# Mutating a nanobody against an eL8/eL30/eS12/Gadd45 domain protein

The target is a ribosomal protein eL8/eL30/eS12/Gadd45 domain-containing protein from Bacillota.

Target sequence: MINQTTKILQLLGLIRRAGQLVTGEGDVIKAMQQQQTRLVFLAADAGAATQKKFRDKANTYQVTLCEDFTRLELSQALGQSRSSVAITQAGFTKKLLQLLEQTN

Starting nanobody, numbered sequentially: QVQLVESGGGVVQPGRSLRLSCAASGFTLSRYNIGWYRQAPGKQRELVARIITIIDDTNYADSVKGRFTISRDNSKNTMYLQMNSLKPEDTAVYYCAAFSHNYRRDRYEHWGQGTQVTVSS

Co-folded model of the target and the binder:
């Protein structure tokens, strides 16, 4: 559903402006390890080694991993070139998960 | 041998209650997002109730809010749907389902075979 996808990407932009996400592979992995996030986005077109790393970490630390958006889509939503994003605020995480479940 | 098996369906009069059960085997239910869906004859399958496990968030279709309650018992690897104040429009085959909590093209999903609920005068 195209409207839910647009809502998710628009919300990512708002979350970035609110300072309630981290980007960069190292910082995202650190956020998972420190239990500062329950929801991570990884670019759908990430390489296989990166996919495996994020899937393994997300499983270990009980983090939901979303791989439904390309690097281009994530980068446009965030206003900077990024392949991974960790959401660090519970209310935004809940809203994003609700939208993601509606899309699926 | 992964299975979800529904039970507790039947024929009841309007205003009565039923409790559906869904027993999982071959996997640990508490590691999955879970839900109940229903399909009436000639209609598309629709969501009834779900739990987003990682945030423990429960959601209901508008048509069942206040009447139905989803729950689970992790020690029995079982989820439930308590259906109160049943109406003829609740008549459907009810399915339980479990989904991996990750979002990707190969998202794991498993469905039960369904149990019939019929609400009639």
């Amino acid at each position: 559903m195209i409207n839910q996808t647009t809502k998710i990407l628009q919300l990512l932009g708002l979350i970035r402006r609110a300072g309630q996400l981290v980007t960069g592979e190292g910082d995202v992995i650190k956020a998972m390890q420190q239990q500062q996030t329950r929801l991570v986005f990884l670019a759908a077109d990430a390489g296989a080694a990166t996919q495996k790393k994020f899937r393994d970490k997300a499983n270990t630390y009980q983090v939901t991993l979303c791989e439904d958006f390309t690097r281009l889509e994530l980068s446009q939503a965030l206003g900077q070139s990024r392949s991974s994003v960790a959401i660090t605020q519970a209310g935004f995480t809940k809203k994003l998960l609700q939208l993601l479940e509606q899309t699926n | 041998q992964v299975q979800l098996v529904e039970s507790g369906g039947g024929v009841v009069q309007p205003g009565r209650s039923l409790r559906l059960s869904c027993a999982a085997s071959g996997f640990t239910l508490s590691r999955y997002n879970i839900g109940w869906y229903r399909q009436a004859p000639g209609k598309q399958r629709e969501l009834v109730a779900r739990i987003i496990t990682i945030i423990d968030d429960t959601n209901y279709a508008d048509s069942v809010k206040g009447r139905f309650t989803i729950s689970r018992d992790n020690s029995k690897n079982t989820m439930y749907l308590q259906m109160n104040s049943l109406k003829p429009e609740d008549t459907a085959v009810y399915y339980c389902a479990a989904f991996s909590h990750n979002y990707r093209r190969d998202r794991y999903e498993h469905w039960g075979q369904g149990t019939q609920v019929t609400v009639s005068s």

All structures and binding effects described here are computed predictions, not measurements.

1. R104→Y replaces a CDR3 arginine that forms a salt bridge with target E67 and lies against the like-charged target R55. The mutation is expected to hurt, so the starting design remains the reference, the best design so far. Tyrosine touches target R55, L65 and E67, which perhaps does not repay the lost salt bridge.

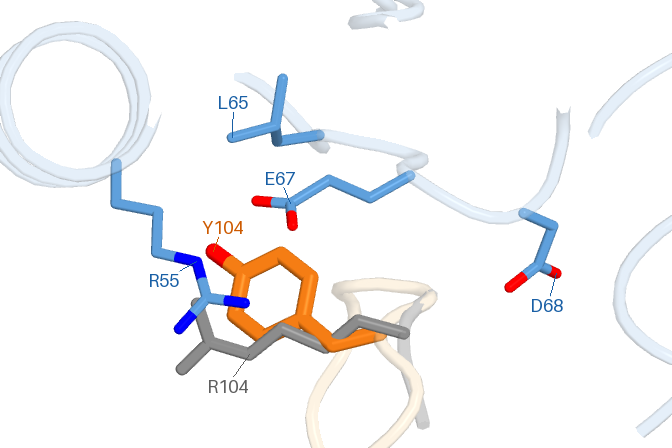
R104→Y beside target R55, L65 and E67, with the old side chain gray, the new one orange and target residues blue. Throughout, dashed lines are the polar contacts of just the one model drawn; the discussion ignores those that don't recur across predictions.

2. I52→A + N102→L alters a CDR2 isoleucine resting on target L97 and E101, and a CDR3 asparagine hydrogen-bonded to the backbone of target L65. The predicted loss is large. The variant cannot be placed reliably, but reduced nonpolar contact or removal of the bonding amide could be responsible.

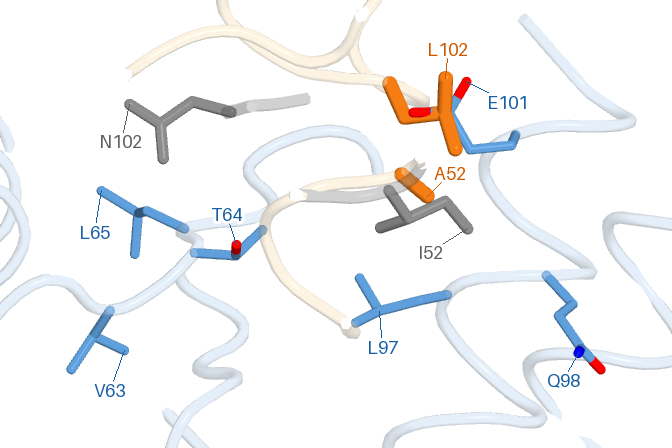
I52→A + N102→L overlaid on the reference pose, near target L65, L97 and E101.

3. I54→Q + I55→V changes two CDR2 isoleucines, the first touching target R38, Q62 and V63, the second target K94 and L97. A large predicted gain makes this the reference. Q54 hydrogen-bonds to target T64, bonds to R38 through its own backbone and touches L97, while V55 keeps both old partners. Nanobody R50 also gains a salt bridge to target E101. Glutamine plausibly suits this partly polar patch, though neither mutation is tested alone.

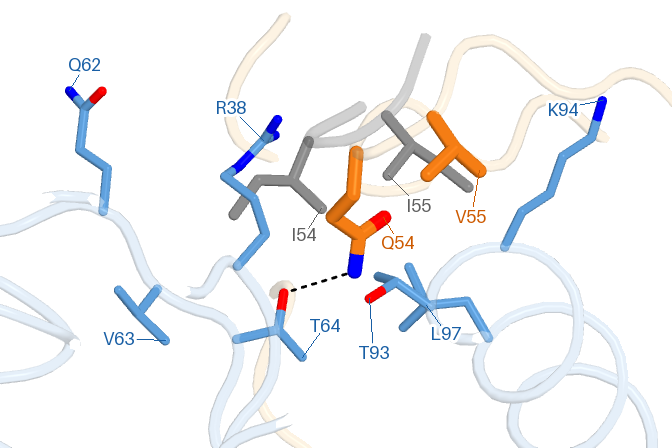
I54→Q + I55→V with target R38, T64, K94 and L97.

4. V55→P puts proline where valine meets target K94 and L97. It is expected to hurt badly, and no dependable binding pose emerges. Since both isoleucine and valine fit here, proline's constrained backbone may distort CDR2.

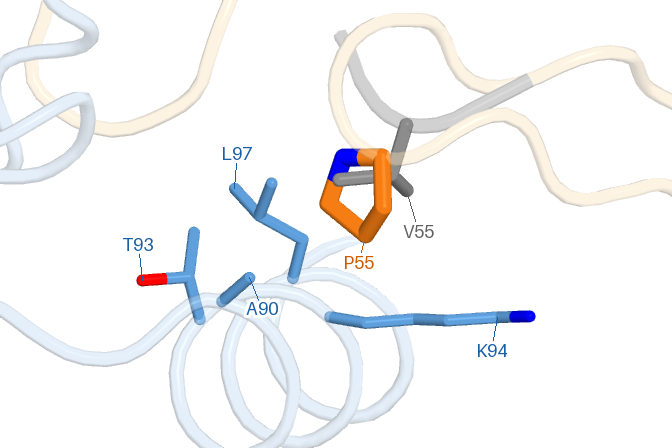
V55→P overlaid on the reference pose, near target K94 and L97.

5. F99→R + Y108→K makes two CDR3 aromatics basic, neither having a steady target contact beforehand. The result is a predicted gain, and both mutations join the reference. R99 forms a salt bridge with target E101, as nanobody R50 loses its own, and hydrogen-bonds to the backbone of target N104. Nanobody R31 gains a bond to target N59. K108 finds no lasting partner, so R99 seems the likelier contributor, although this trial cannot separate them.

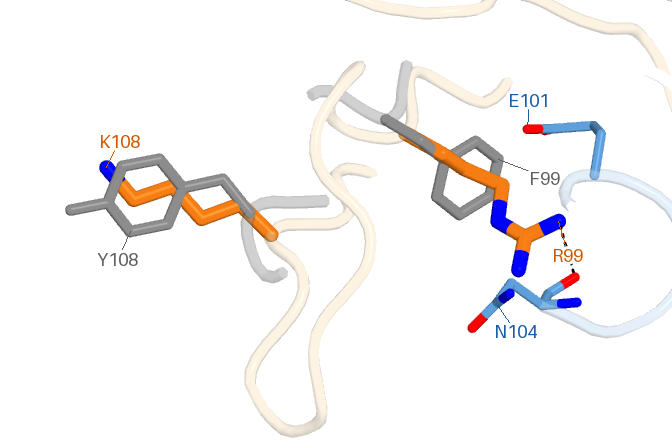
F99→R + Y108→K with target E101 and N104.

6. R107→K keeps the charge of a CDR3 residue salt-bridged to target E101. A large predicted loss follows. Lysine only rests against target N104, and nanobody R99 loses its bond to that residue's backbone. Arginine's longer reach and broad guanidinium group are probably needed to engage the glutamate.

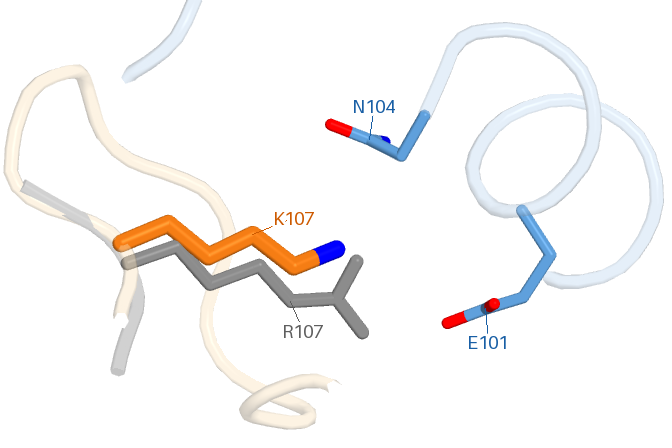
R107→K beside target E101 and N104.

7. I52→R + H101→Q replaces the isoleucine now lying on target L97, Q98 and E101, and a CDR3 histidine that grazes target T64. The pair is expected to hurt greatly. There is no trustworthy pose to interpret, but a long, charged side chain may fit poorly where isoleucine meets the target helix.

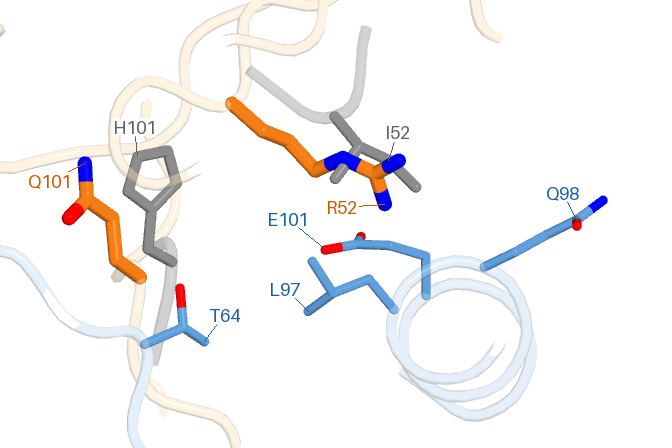
I52→R + H101→Q with target T64, L97, Q98 and E101.

8. I52→T + D57→L changes the same isoleucine and a CDR2 aspartate that salt-bridges target K94 and hydrogen-bonds to target Q98. This brings a large predicted loss. T52 retains only target L97, while L57 touches the aspartate's partners without bonding to them. Both thinner packing and missing polar bonds could contribute.

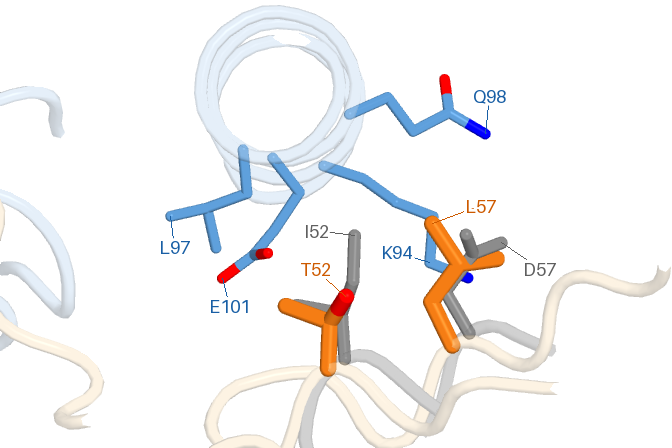
I52→T + D57→L with target K94, L97, Q98 and E101.

9. R50→H + Y103→R alters two nanobody residues that contact target E101, the tyrosine through a hydrogen bond. Y103 also lies against target T64, C66, L100 and N104, and pairs its backbone with L65 and E67. The outcome is a predicted loss. H50 still touches the glutamate, and R103 keeps the pairing and adds polar bonds, including a salt bridge to target D68. These may not make up for the ring, though position 50 could share the cost.

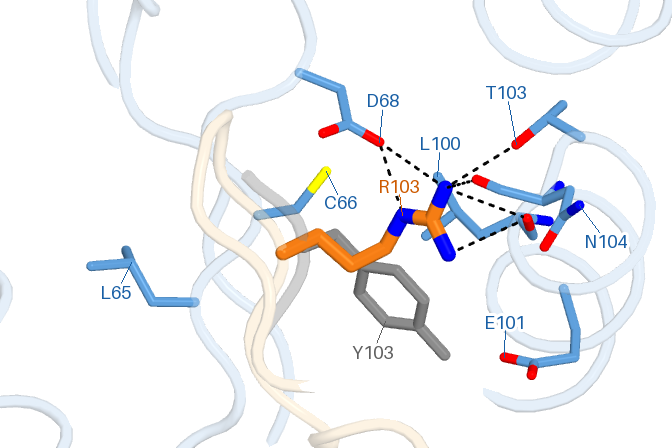
Y103→R among target C66, D68, L100 and N104.

10. D57→Y + Y103→W enlarges both the aspartate bonded to target K94 and Q98 and the tyrosine bonded to target E101. Predicted binding suffers a large loss. Both rings contact the target and W103 makes new bonds to its backbone, but the original side-chain bonds vanish, as does nanobody N102's bond to target L65. Extra bulk seems a poor substitute for them.

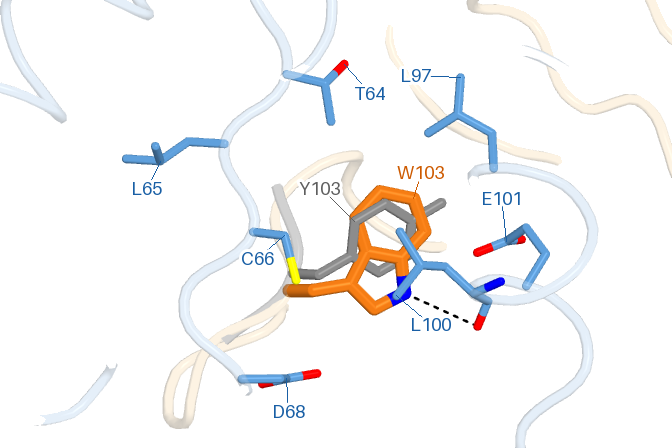
Y103→W among target T64, C66, L97, L100 and E101.

11. H101→A trims the histidine that only brushes target T64. This is expected to help, and the variant becomes the reference. Alanine makes equally little contact, but nanobody Q54 now settles against target R38 and hydrogen-bonds to its backbone. The benefit may be indirect, with a smaller residue letting CDR2 sit better.

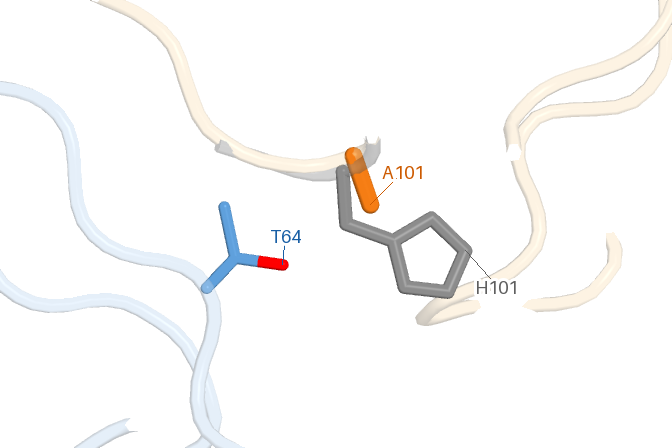
H101→A beside target T64.

12. Q54→E puts a charge on the residue that hydrogen-bonds to target T64 and the backbones of target R38 and Q62. The prediction is a loss. Glutamate gains a salt bridge with R38 and keeps the T64 bond, but loses the Q62 bond. Unlike glutamine, its side chain cannot donate hydrogen bonds to backbone carbonyls, which probably matters more here than charge pairing.

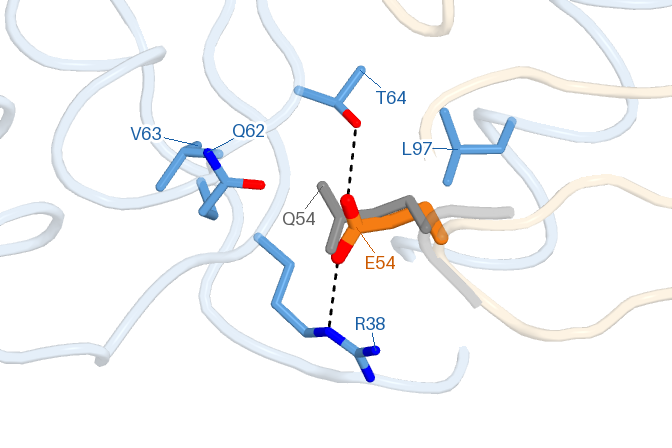
Q54→E with target R38, Q62 and T64.

13. R99→Y exchanges the arginine that engages target E101 and the backbone of target N104. The swap is expected to hurt. Tyrosine, like the original phenylalanine, holds no consistent target contact, supporting the idea that arginine's polar interactions contribute to the predicted gain in trial 5.

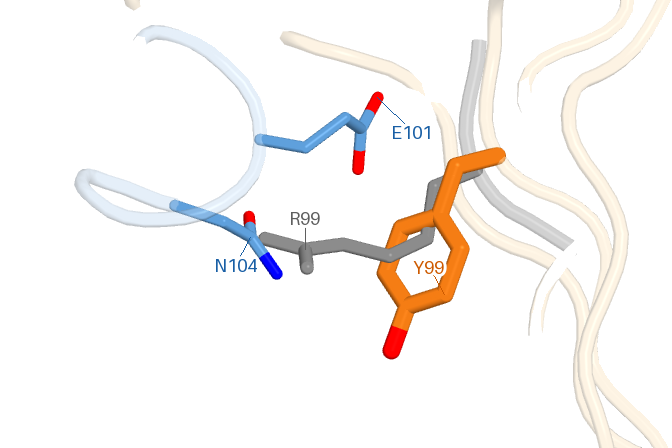
R99→Y near target E101 and N104.

14. R104→F revisits the arginine against target R55 and E67, which in this reference has no salt bridge to E67. Predicted binding is essentially unchanged, and the reference stays. Phenylalanine touches target R55, L65 and E67, as tyrosine does in trial 1. With no bridge to give up, a ring may now be an even trade.

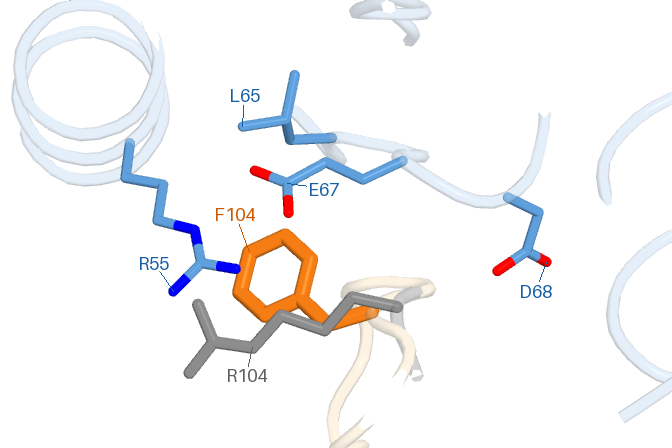
R104→F beside target R55, L65 and E67.

15. R50→K + D57→E preserves both charges, at a residue touching target E101 and another contacting target K94 and Q98. The predicted loss is large. K50 hardly reaches its partner, E57 loses the bond to target Q98, and nanobody R99 loses its salt bridge. Side-chain geometry appears to matter at one or both sites.

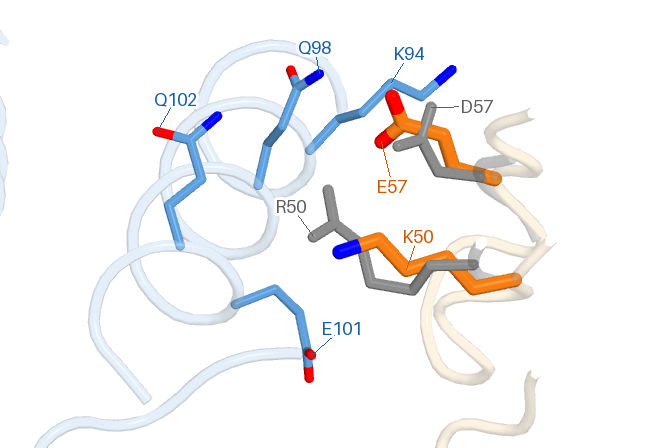
R50→K + D57→E with target K94, Q98 and E101.

16. A101→V + Y103→W enlarges the alanine skimming target T64 and the tyrosine lodged between the target's strand and helix. Together they are expected to hurt considerably. V101 adds no contact, W103 lacks the bond to target E101, and nanobody Q54 loses its bonds to target R38 and Q62. Crowding is plausible, but tryptophan is never tested alone.

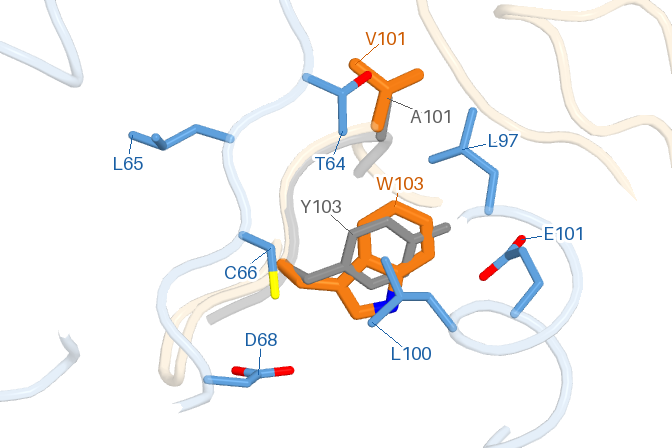
A101→V + Y103→W with target T64, L97, L100 and E101.

17. I52→F + D57→R places a ring where isoleucine meets target L97, Q98 and E101, and reverses the charge beside target K94. The trial gives a large predicted loss and leaves the pose uncertain. Phenylalanine may be too bulky, and arginine may repel the target lysine.

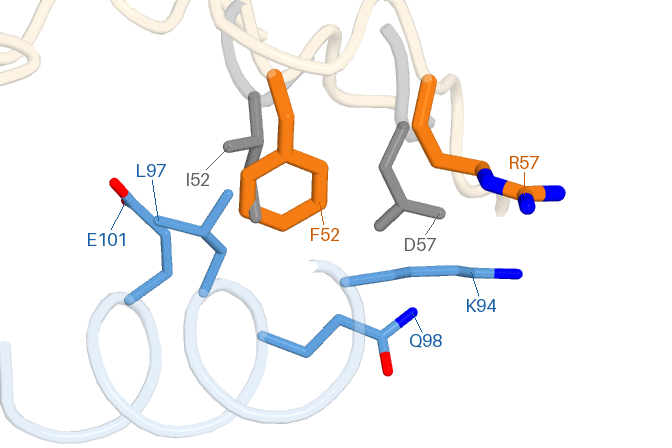
I52→F + D57→R with target K94, L97, Q98 and E101.

18. A101→G + Y103→F removes a methyl near target T64 and the hydroxyl bonded to target E101. The predicted effect is neutral, so neither mutation is kept. F103 preserves the tyrosine's packing and backbone pairing. Ring fit thus seems more important than the hydroxyl, unless glycine masks a cost.

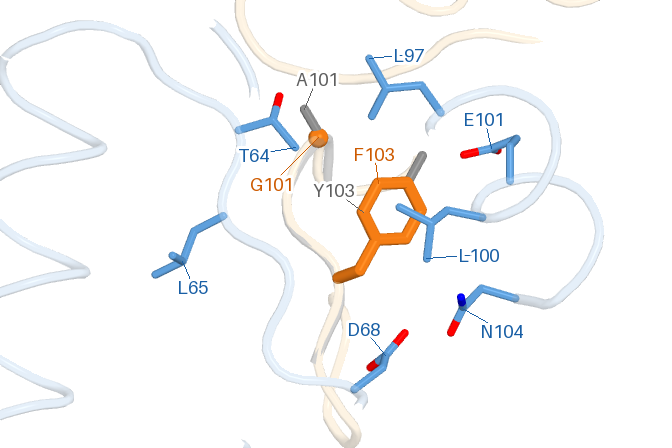
A101→G + Y103→F with target T64, L65, L97 and E101.

The best design is the reference from trial 11. It carries I54→Q + I55→V + F99→R + H101→A + Y108→K, with a confidently modelled interface and a large predicted gain over the start.

Final sequence: QVQLVESGGGVVQPGRSLRLSCAASGFTLSRYNIGWYRQAPGKQRELVARIITQVDDTNYADSVKGRFTISRDNSKNTMYLQMNSLKPEDTAVYYCAARSANYRRDRKEHWGQGTQVTVSS

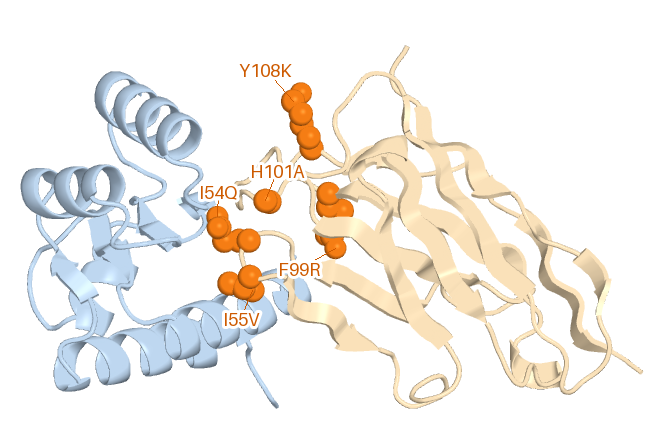
The final complex, with the target pale blue, the nanobody pale orange and the mutated side chains as orange spheres.

The predictions favor a binder that pairs its CDR3 backbone with target L65 and E67 and sets a tyrosine-sized ring at position 103 against target C66, L97 and L100. They favor arginines at binder positions 99 and 107 to engage target E101, and a small residue at binder position 101. In CDR2, the preferred set is a neutral amide at 54 for target R38, Q62 and T64, branched nonpolar residues at 52 and 55 over target L97, and aspartate at 57 beside target K94 and Q98. The evidence for 52, 57 and 103 comes only from paired mutations.

The predictions argue against glutamate at binder position 54, proline at 55, tyrosine at 99 and lysine at 107, and more tentatively against tryptophan or arginine at 103. On this surface, neither preserving a charge nor adding a salt bridge is enough to protect predicted binding when the side chain's shape or hydrogen bonding changes.